# Reading an antibody interface through its substitutions

The target is a carrier domain-containing protein from Pseudomonadota.

Target sequence: MNETIRDLLAKFGALPVTMDQIADDADLYAAGLSSFASVQLMLGIEDAFDIEFPDNLLNRKSFASIVAIEKTVGMILDSRKVA

Starting antibody Fv, numbered sequentially along each chain: VH: QVQLQESGAELVRPGASVKLSCKASGYTFTSYDMNWVKQRPGQGLEWIGNIDPSDGDTNYNQKFKDKATLTVDKSSNTAYIQLSSPTSEDSAVYYCTRGDYGETYWGQGTTLTVSA VL: DIQLTQSPALMSASPGEKVTMTCSASSSRPLNYWYQQKPRSSPKPWIYLTNRLASGVPARFSGSGSGTSYSLTISSMEAEDAATYYCQQRNNGIFTFGGGTKLELK

The two are predicted to dock like this:
């Protein structure tokens, strides 16, 4: 999961730094992640994990760090077994 | 279910300050900005500003910077807009709306009438 | 100062016709949203993130666009689709609304 998210962040995040300069808990908005890039990243995550973000997770907190993204994707994948 | 319940219609005299409320339920109040939107009769939608309920940080449309004050009460999950020195130009429907990346939720609107 | 231009301001369509309306902006990287509003009602979310239908929106509606040009399309007009449609764009939490397109049943 972490490696996949880092690859997607490198592809869509438009960050001014390389991925090895970003800690898992680093604030991605402070690192330069725009709202537009956040949504592009979200679309990439949906495609890569074959998920759809529910409305209650389509907020800035879900994309605040790599850890936050992993937690959010994990929550979505866990909820899938109820559907 | 996400619900935004706005306060009832208000009739005020020019210059009498007024405060409108928007009570939120069905989601974590501090996780989303609360926005306020004005619509005069037969007119389009104007964004007034927003507030982050977690820390009270605000952004205002420059047009409304000296007219509107946005606040929140986290203990009651309620957002407020206070309008200073109302004139007839402030007669409108005022909406609260919760928006982030997903669907936007709207209150039912509060009609403010500023009488002569 | 982001300006949103919706076109046309007013249009008519008969049942079954394809309807397309547009929203143009000065910003090239907005998050684009659409709302439907009927008289005496609050705006209803219709399309979010350019092309995602809000809950309860009929499948005959679609959204598209990129850069500075976005559109809402109704594949086959129905009487209930007569309303005013507002485009909205967002830039880091700042909202900008278009002037609206009023769609009437012909």
């Amino acid at each position: 999961m972490n490696e996949t998210i880092r690859d997607l962040l490198a592809k869509f995040g438009a960050l001014p730094v390389t991925m090895d300069q970003i800690a898992d808990d680093a604030d991605l908005y402070a690192a330069g992640l725009s709202s537009f890039a956040s949504v592009q990243l979200m679309l990439g995550i949906e495609d890569a994990f074959d998920i759809e973000f529910p409305d209650n997770l389509l907020n800035r907190k879900s994309f605040a760090s790599i850890v936050a993204i992993e937690k959010t994707v994990g929550m979505i994948l866990d909820s899938r077994k109820v559907a | 279910q996400v619900q935004l319940q706005e306060s009832g219609a208000e009739l005020v005299r020019p210059g009498a300050s007024v405060k409108l409320s928007c009570k939120a339920s069905g989601y974590t109040f501090t996780s989303y900005d609360m926005n306020w939107v004005k619509q005069r009769p037969g007119q389009g939608l104007e964004w007034i500003g927003n507030i982050d309920p977690s820390d009270g940080d605000t952004n205002y449309n420059q047009k409304f910077k000296d007219k509107a004050t946005l606040t929140v009460d986290k203990s009651s999950n309620t957002a407020y807009i206070q309008l200073s020195s109302p004139t007839s130009e402030d007669s409108a429907v005022y909406y609260c709306t919760r928006g982030d990346y997903g669907e936007t939720y709207w209150g039912q609107g509060t009609t403010l009438t500023v009488s002569a | 100062d982001i300006q949103l231009t919706q076109s046309p301001a007013l249009m008519s369509a008969s049942p079954g016709e394809k309807v397309t309306m547009t929203c143009s902006a000065s910003s090239s990287r907005p998050l684009n949203y659409w709302y439907q509003q009927k008289p005496r009602s609050s705006p209803k979310p219709w399309i979010y993130l350019t092309n995602r239908l809000a809950s309860g929106v009929p499948a005959r509606f679609s959204g598209s666009g990129s850069g500075t040009s976005y559109s809402l399309t109704i594949s086959s007009m129905e009487a209930e689709d007569a309303a005013t449609y507002y485009c909205q764009q967002r830039n880091n939490g700042i909202f900008t609304f278009g002037g609206g397109t009023k769609l009437e049943l012909k």

All structures and binding outcomes here are computational predictions, and none comes from an assay.

## Charged positions in CDR-H3 and CDR-L2

The first candidate pairs VH D100R with VL R52H. VH D100 rests against target N59 and R60 and hydrogen-bonds to the R60 backbone, while VL R52 touches target M42 and forms a salt bridge with target E46. Relative to the starting design, the pair is predicted to be an affinity-reducing change. The candidate has no reliable pose, but arginine near target R60 may be repelled, and a shorter, mostly neutral histidine is unlikely to preserve the salt bridge.

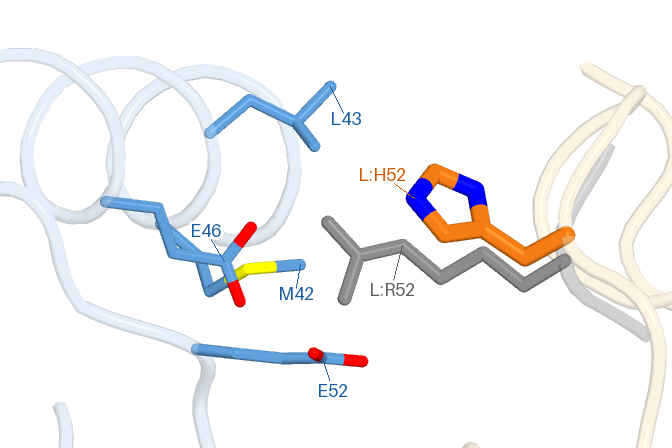
VL R52H is overlaid on the earlier pose near target M42, L43, E46 and E52, with the old side chain gray, the new one orange and target residues blue. Dashes in these pictures mark polar contacts in a single prediction; only those that persist from model to model count as bonds in the text.

The next candidate combines VH E103G and VH Y105N. E103 hydrogen-bonds through its backbone to target D55, which Y105 only grazes. The predicted outcome for binding is a decline. The new contacts are uncertain, though a flexible glycine and the loss of an aromatic ring could each unsettle CDR-H3.

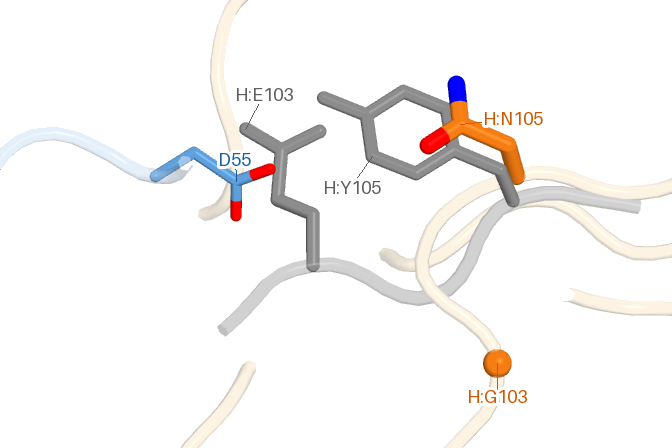
VH E103G and VH Y105N are overlaid on the earlier pose beside target D55.

VH D100R now comes with VH G102N. D100 lies against target N59 and R60, and G102 sits just within reach of target D55 and L58. It would seem that the pair leaves predicted affinity lower, so the starting design remains the running best. Neither new residue can be placed with confidence. Suspicion falls on D100R, now shared by two losing candidates, but neither isolates it.

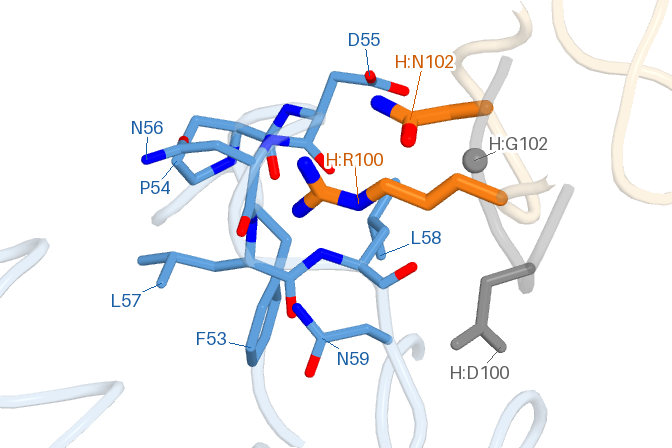
VH D100R and VH G102N are overlaid on the earlier pose along target F53 to N59.

## The light chain against the target's helical surface

The substitution VL P30L alters a CDR-L1 proline that brushes target F36. The modelled hold on the target becomes tighter, and this candidate is the new running best. Leucine touches F36 just as lightly, but VH Y101 gains contact with target S35. The benefit may therefore be indirect, with the removal of proline's backbone constraint letting the interface settle differently.

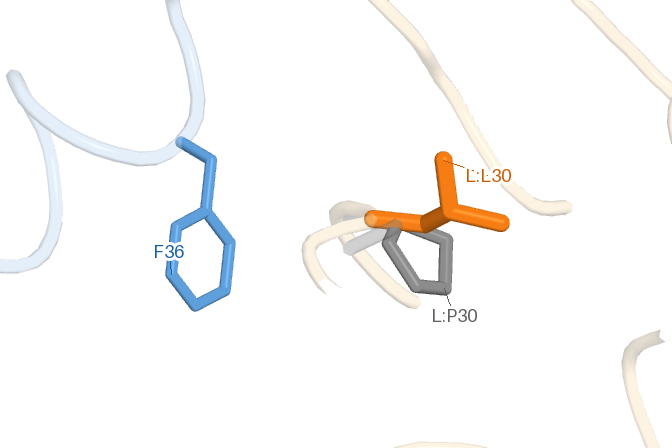
VL P30L is shown beside target F36.

In CDR-L2, VL R52Y replaces the arginine that pairs with target E46. Relative to the running best, predicted binding deteriorates sharply. No dependable pose emerges, but tyrosine cannot supply a positive charge to the glutamate, so the lost salt bridge is a likely cause.

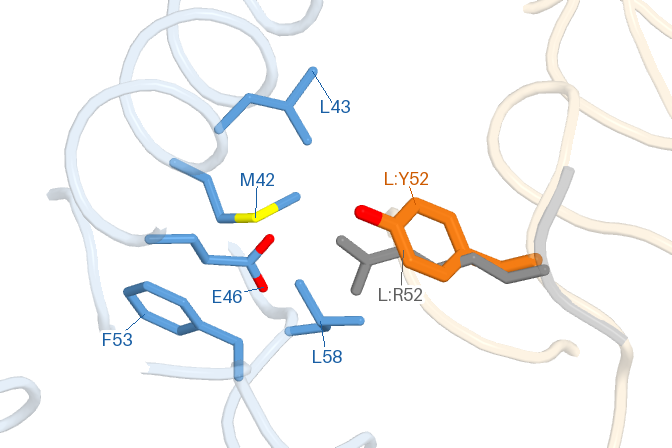
VL R52Y is overlaid on the earlier pose near target M42, L43 and E46.

In the same loop, VL L49V shortens a leucine that sits against target V39. This is computed to be an affinity-reducing change, and leucine stays. Where the valine would sit is unclear. It is still hydrophobic, but it branches closer to the backbone and may not reach V39 as well.

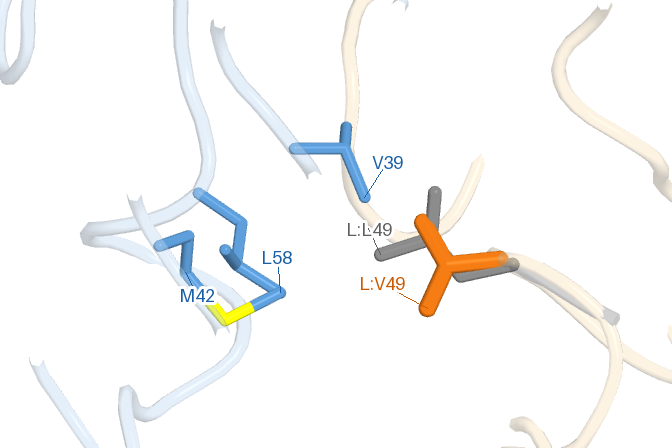
VL L49V is shown with target V39, M42 and L58.

## The heavy chain around target D55 to K61

VH D100E lengthens the aspartate that touches target N59 and hydrogen-bonds to the backbone of target R60. The predicted outcome for binding is a steep decline. The glutamate's contacts cannot be assigned reliably. Since the charge is unchanged, the position probably depends on geometry: an extra methylene could carry the carboxylate past its backbone partner.

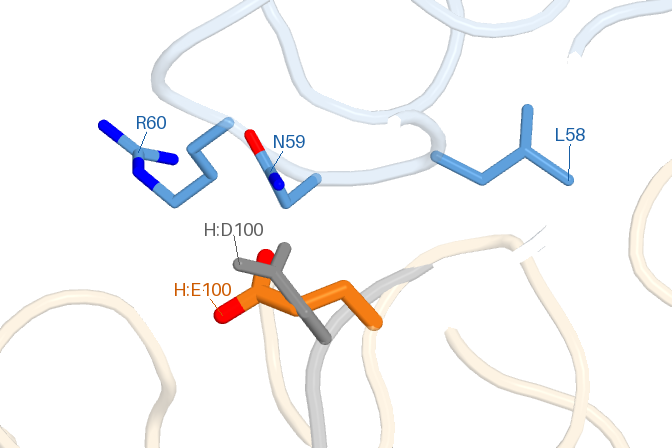
VH D100E is shown with target L58, N59 and R60.

Next door, VH Y101Q replaces a tyrosine that hydrogen-bonds to target Y29 and S38 and nestles among target S35, S38, V39, L58, N59, R60 and F63. Its backbone also hydrogen-bonds to that of target L58. The substitution appears to leave predicted affinity lower. There is no trustworthy pose to inspect, but glutamine, although able to form hydrogen bonds, presumably fills this pocket less well than a broad ring.

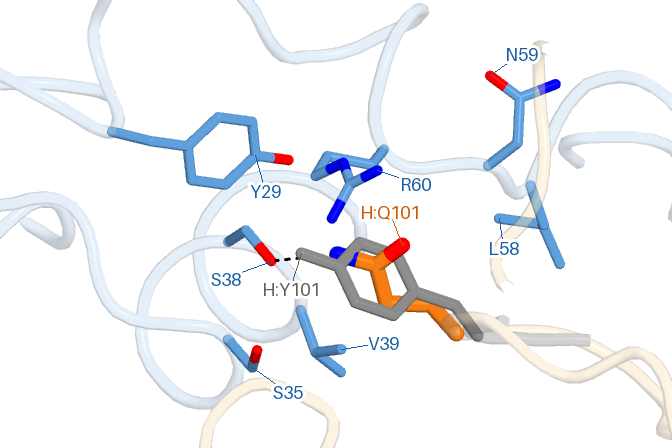
VH Y101Q is shown among target Y29, S35, S38, V39 and L58 to R60.

VH E103V removes the charge from the residue whose backbone bonds to target D55. The computed effect is a tighter hold, and V103 joins VL L30 in the running best. The backbone hydrogen bond persists, so the contacts do not explain the gain. Valine may relieve repulsion from D55 while keeping the loop more ordered than glycine would, although the earlier glycine came with a second substitution.

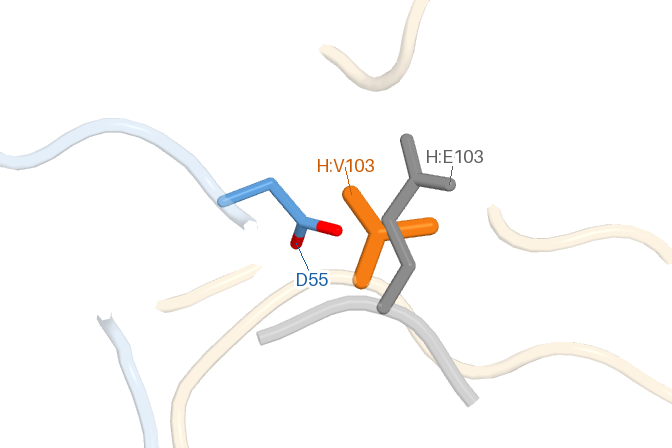
VH E103V is shown beside target D55.

In CDR-H1, a candidate combines VH S31D and VH Y32W. S31 skims target N59 and K61, while Y32 leans on target N59 and hydrogen-bonds to the backbone of target N56. Relative to the running best, predicted binding improves greatly, and both substitutions are carried forward.

VH D31 now lies against target K61, forms a salt bridge with it, and hydrogen-bonds through its backbone to target N59. VH W32 gives up the tyrosine's hydrogen bond but spreads across target N56, L58 and N59, and VH D100 regains packing against target R60. Charge pairing and a larger aromatic surface are both plausible contributors, and their shares cannot be separated here.

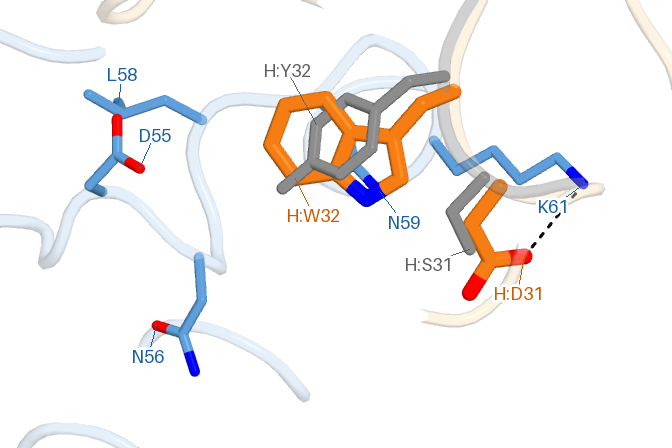
VH S31D and VH Y32W are shown with target D55, N56, L58, N59 and K61.

Back in CDR-H3, VH D100Y puts a ring in place of the aspartate that contacts target N59 and R60 and bonds to the R60 backbone. It is predicted to be a strongly affinity-reducing change. The tyrosine has no well-defined placement. Together with the glutamate result, this suggests that the site needs a short hydrogen-bond acceptor and has little room for more.

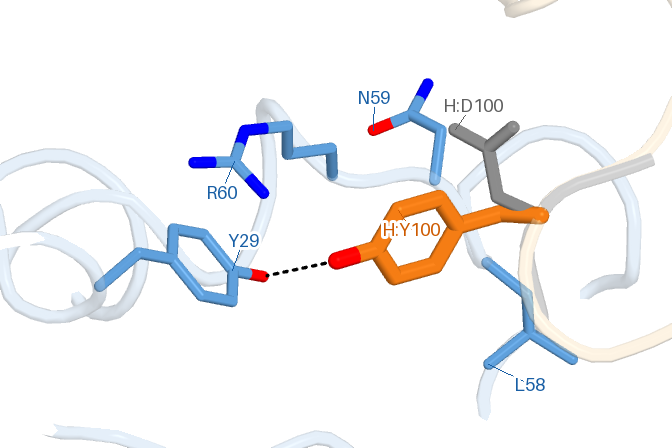
VH D100Y is shown with target Y29, L58, N59 and R60.

VH Y101R places arginine in the pocket where tyrosine bonds to target Y29 and S38 and spans from S35 to F63. The computed outcome for binding is a decline. Arginine keeps those hydrogen bonds and the backbone bond to target L58, but no longer packs against target S38, N59 or R60. Hydrogen bonds alone thus seem insufficient, and a positive charge near R60 may add a cost.

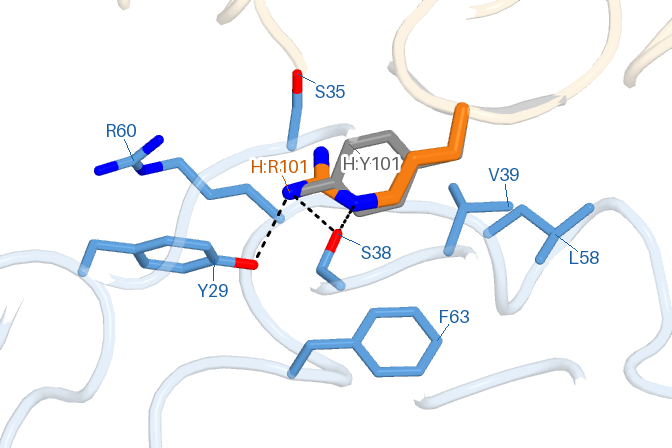
VH Y101R is shown among target Y29, S35, S38, V39, L58, R60 and F63.

## The central pocket and its surrounding loops

In CDR-L3, VL F95W enlarges a residue with no consistent contact to the target. It would seem that this leaves predicted affinity higher, and W95 enters the running best. Tryptophan makes no lasting contact either, so the interface offers no direct explanation. Residues in this part of CDR-L3 often lie between VH and VL, where a larger ring might support the binding loops.

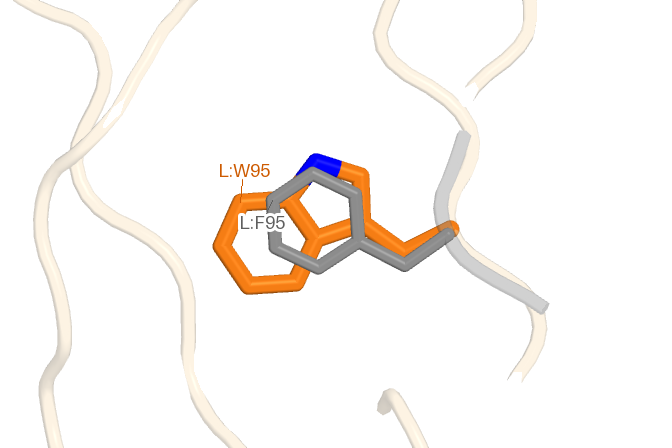
VL F95W is shown with no target residue near enough to draw.

VH Y101S removes the ring that fills the space among target S38, V39, L58 and F63 and reaches target Y29. The modelled hold becomes much looser. Serine is left with only a hydrogen bond to the backbone of target L58, and VH V103 trades its backbone bond to target D55 for packing. An emptied pocket and a shifted loop probably account for the large loss.

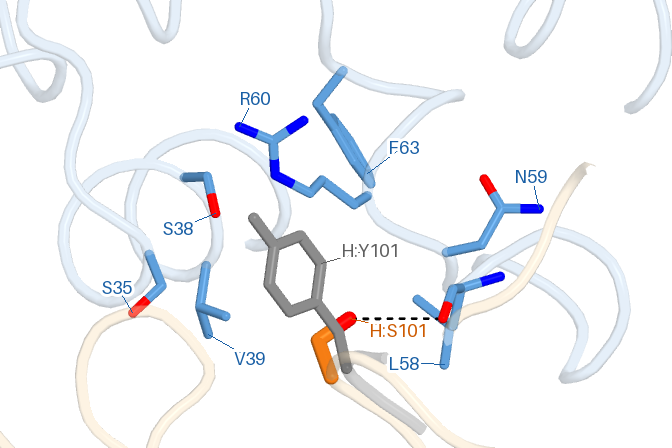
VH Y101S is shown among target S35, S38, V39, L58 to R60 and F63.

Another candidate joins VH D33Y with VL L49N. VH D33, in CDR-H1, forms a salt bridge with target R60, and VL L49 rests on target V39. Against the running best, predicted binding deteriorates severely. The resulting pose is too uncertain to read. One substitution removes a charge pair and the other offers a polar amide to a hydrophobic patch, so either or both could be responsible.

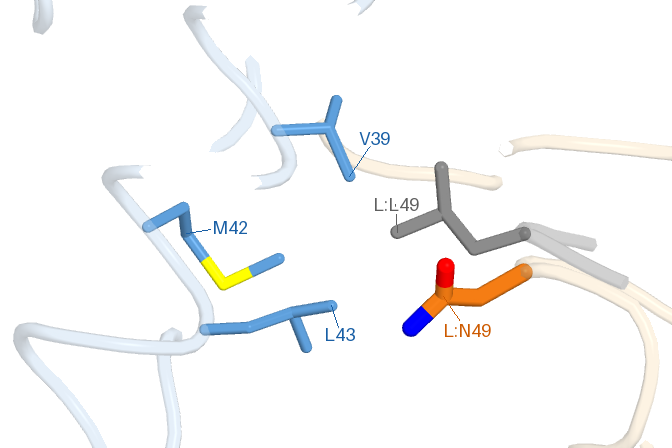
VL L49N is overlaid on the earlier pose near target V39, M42 and L43.

VL R29G and VL L49F come together next. R29 lies against target F36, and L49 against target V39. The pair is modelled as an affinity-reducing change. Phenylalanine keeps V39 and also reaches target M42 and L58, but glycine hardly meets F36, and VH V103 loses its backbone bond to target D55. The added packing may fail to repay those losses, or the larger ring may itself displace CDR-H3.

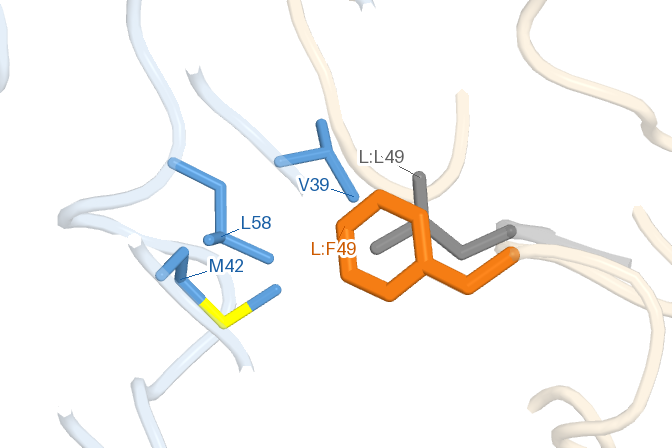
VL L49F is shown with target V39, M42 and L58.

VH Y101V puts a small hydrophobic residue in place of the pocket tyrosine, the hydrogen-bond partner of target Y29, S38 and L58. The expected outcome for binding is a decline. Valine touches only target V39 and L58 and makes none of those bonds. Elsewhere, VH V103 gains packing against target D55, while VH T30 loses a backbone bond to target K61. The remaining hydrophobic contact may explain why valine costs less than serine.

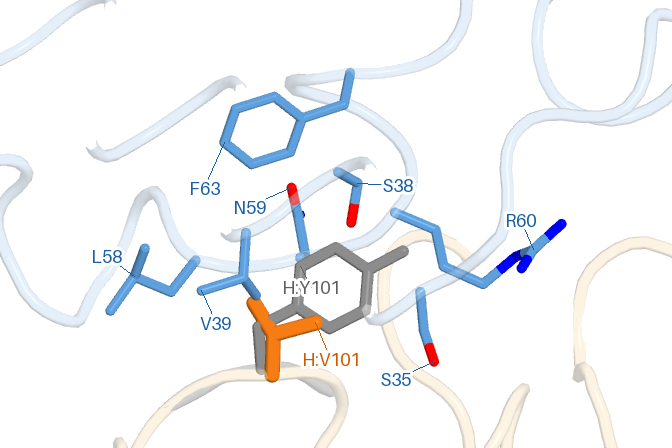
VH Y101V is shown among target S35, S38, V39, L58 to R60 and F63.

VH W32Y and VL L30P restore two starting residues. VH W32 covers target N56, L58 and N59, while VL L30 just grazes target F36. Together, the substitutions appear to leave predicted affinity far lower, and the running best stands.

Tyrosine touches and hydrogen-bonds to target N59 alone, and proline still grazes F36. VH V103 gains packing against target D55, but hydrogen bonds vanish between VH T30 and target K61, VH D31 and target N59, and VH Y101 and target Y29. Because D31 is still present, it seems unable to sustain the gains by itself, though the loss cannot be divided between the two reversions.

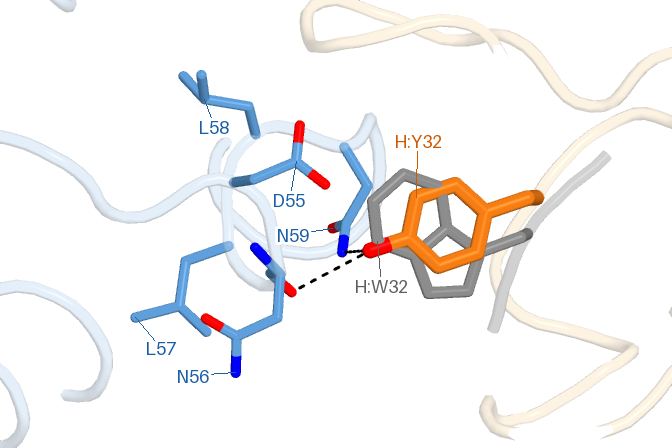
VH W32Y is shown along target D55 to N59.

## The interface as a whole

The overall best design carries VH S31D, Y32W and E103V with VL P30L and F95W. It is predicted to bind far better than the starting design, and its interface is modelled with confidence.

Final sequence: VH: QVQLQESGAELVRPGASVKLSCKASGYTFTDWDMNWVKQRPGQGLEWIGNIDPSDGDTNYNQKFKDKATLTVDKSSNTAYIQLSSPTSEDSAVYYCTRGDYGVTYWGQGTTLTVSA VL: DIQLTQSPALMSASPGEKVTMTCSASSSRLLNYWYQQKPRSSPKPWIYLTNRLASGVPARFSGSGSGTSYSLTISSMEAEDAATYYCQQRNNGIWTFGGGTKLELK

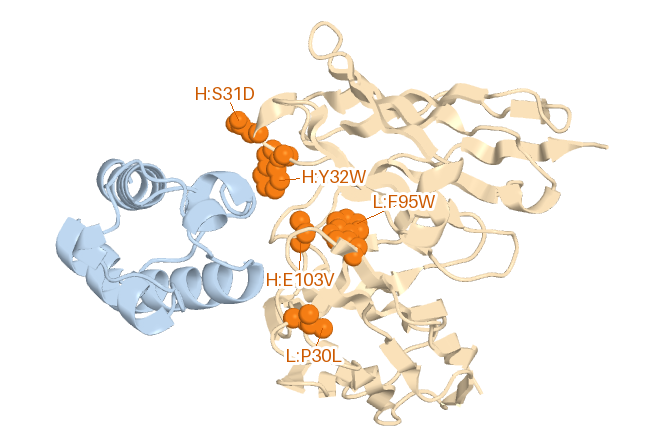
The whole final complex shows the target in pale blue and the binder in pale orange, with side chains that differ from the start as orange spheres.

The predictions favor a binder anchored by CDR-H3. At VH 100 they prefer aspartate, which meets the backbone of target R60. At VH 101 they prefer tyrosine, which combines pocket filling with hydrogen bonds to target Y29 and S38. VH 103 bonds to target D55 through its backbone and fares better as valine than as glutamate.

Around that anchor, the favored design offers acidic side chains to the target's basic patch: VH D33 pairs with target R60, and VH D52 with target R60 and K61. VH T30 and S54 also hydrogen-bond to K61, and VH Y105 to target D55. VH W32 lays a broad aromatic face over target N56, L58 and N59. VH D31 keeps its backbone bond to N59, but its salt bridge to K61 is absent from the final model and deserves less trust.

On the light chain, the predictions favor leucine at VL 49 against target V39 and arginine at VL 52 opposite target E46. VL R29 and L31 cover target F36, and VL N92 hydrogen-bonds to target S35. VL L30 and W95 appear to help indirectly, which makes positions with little or no target contact worth exploring.

The predictions argue against lengthening VH D100, replacing the ring of VH Y101, shortening VL L49 or removing the charge of VL R52. They favor keeping these anchors intact and adjusting the residues around them.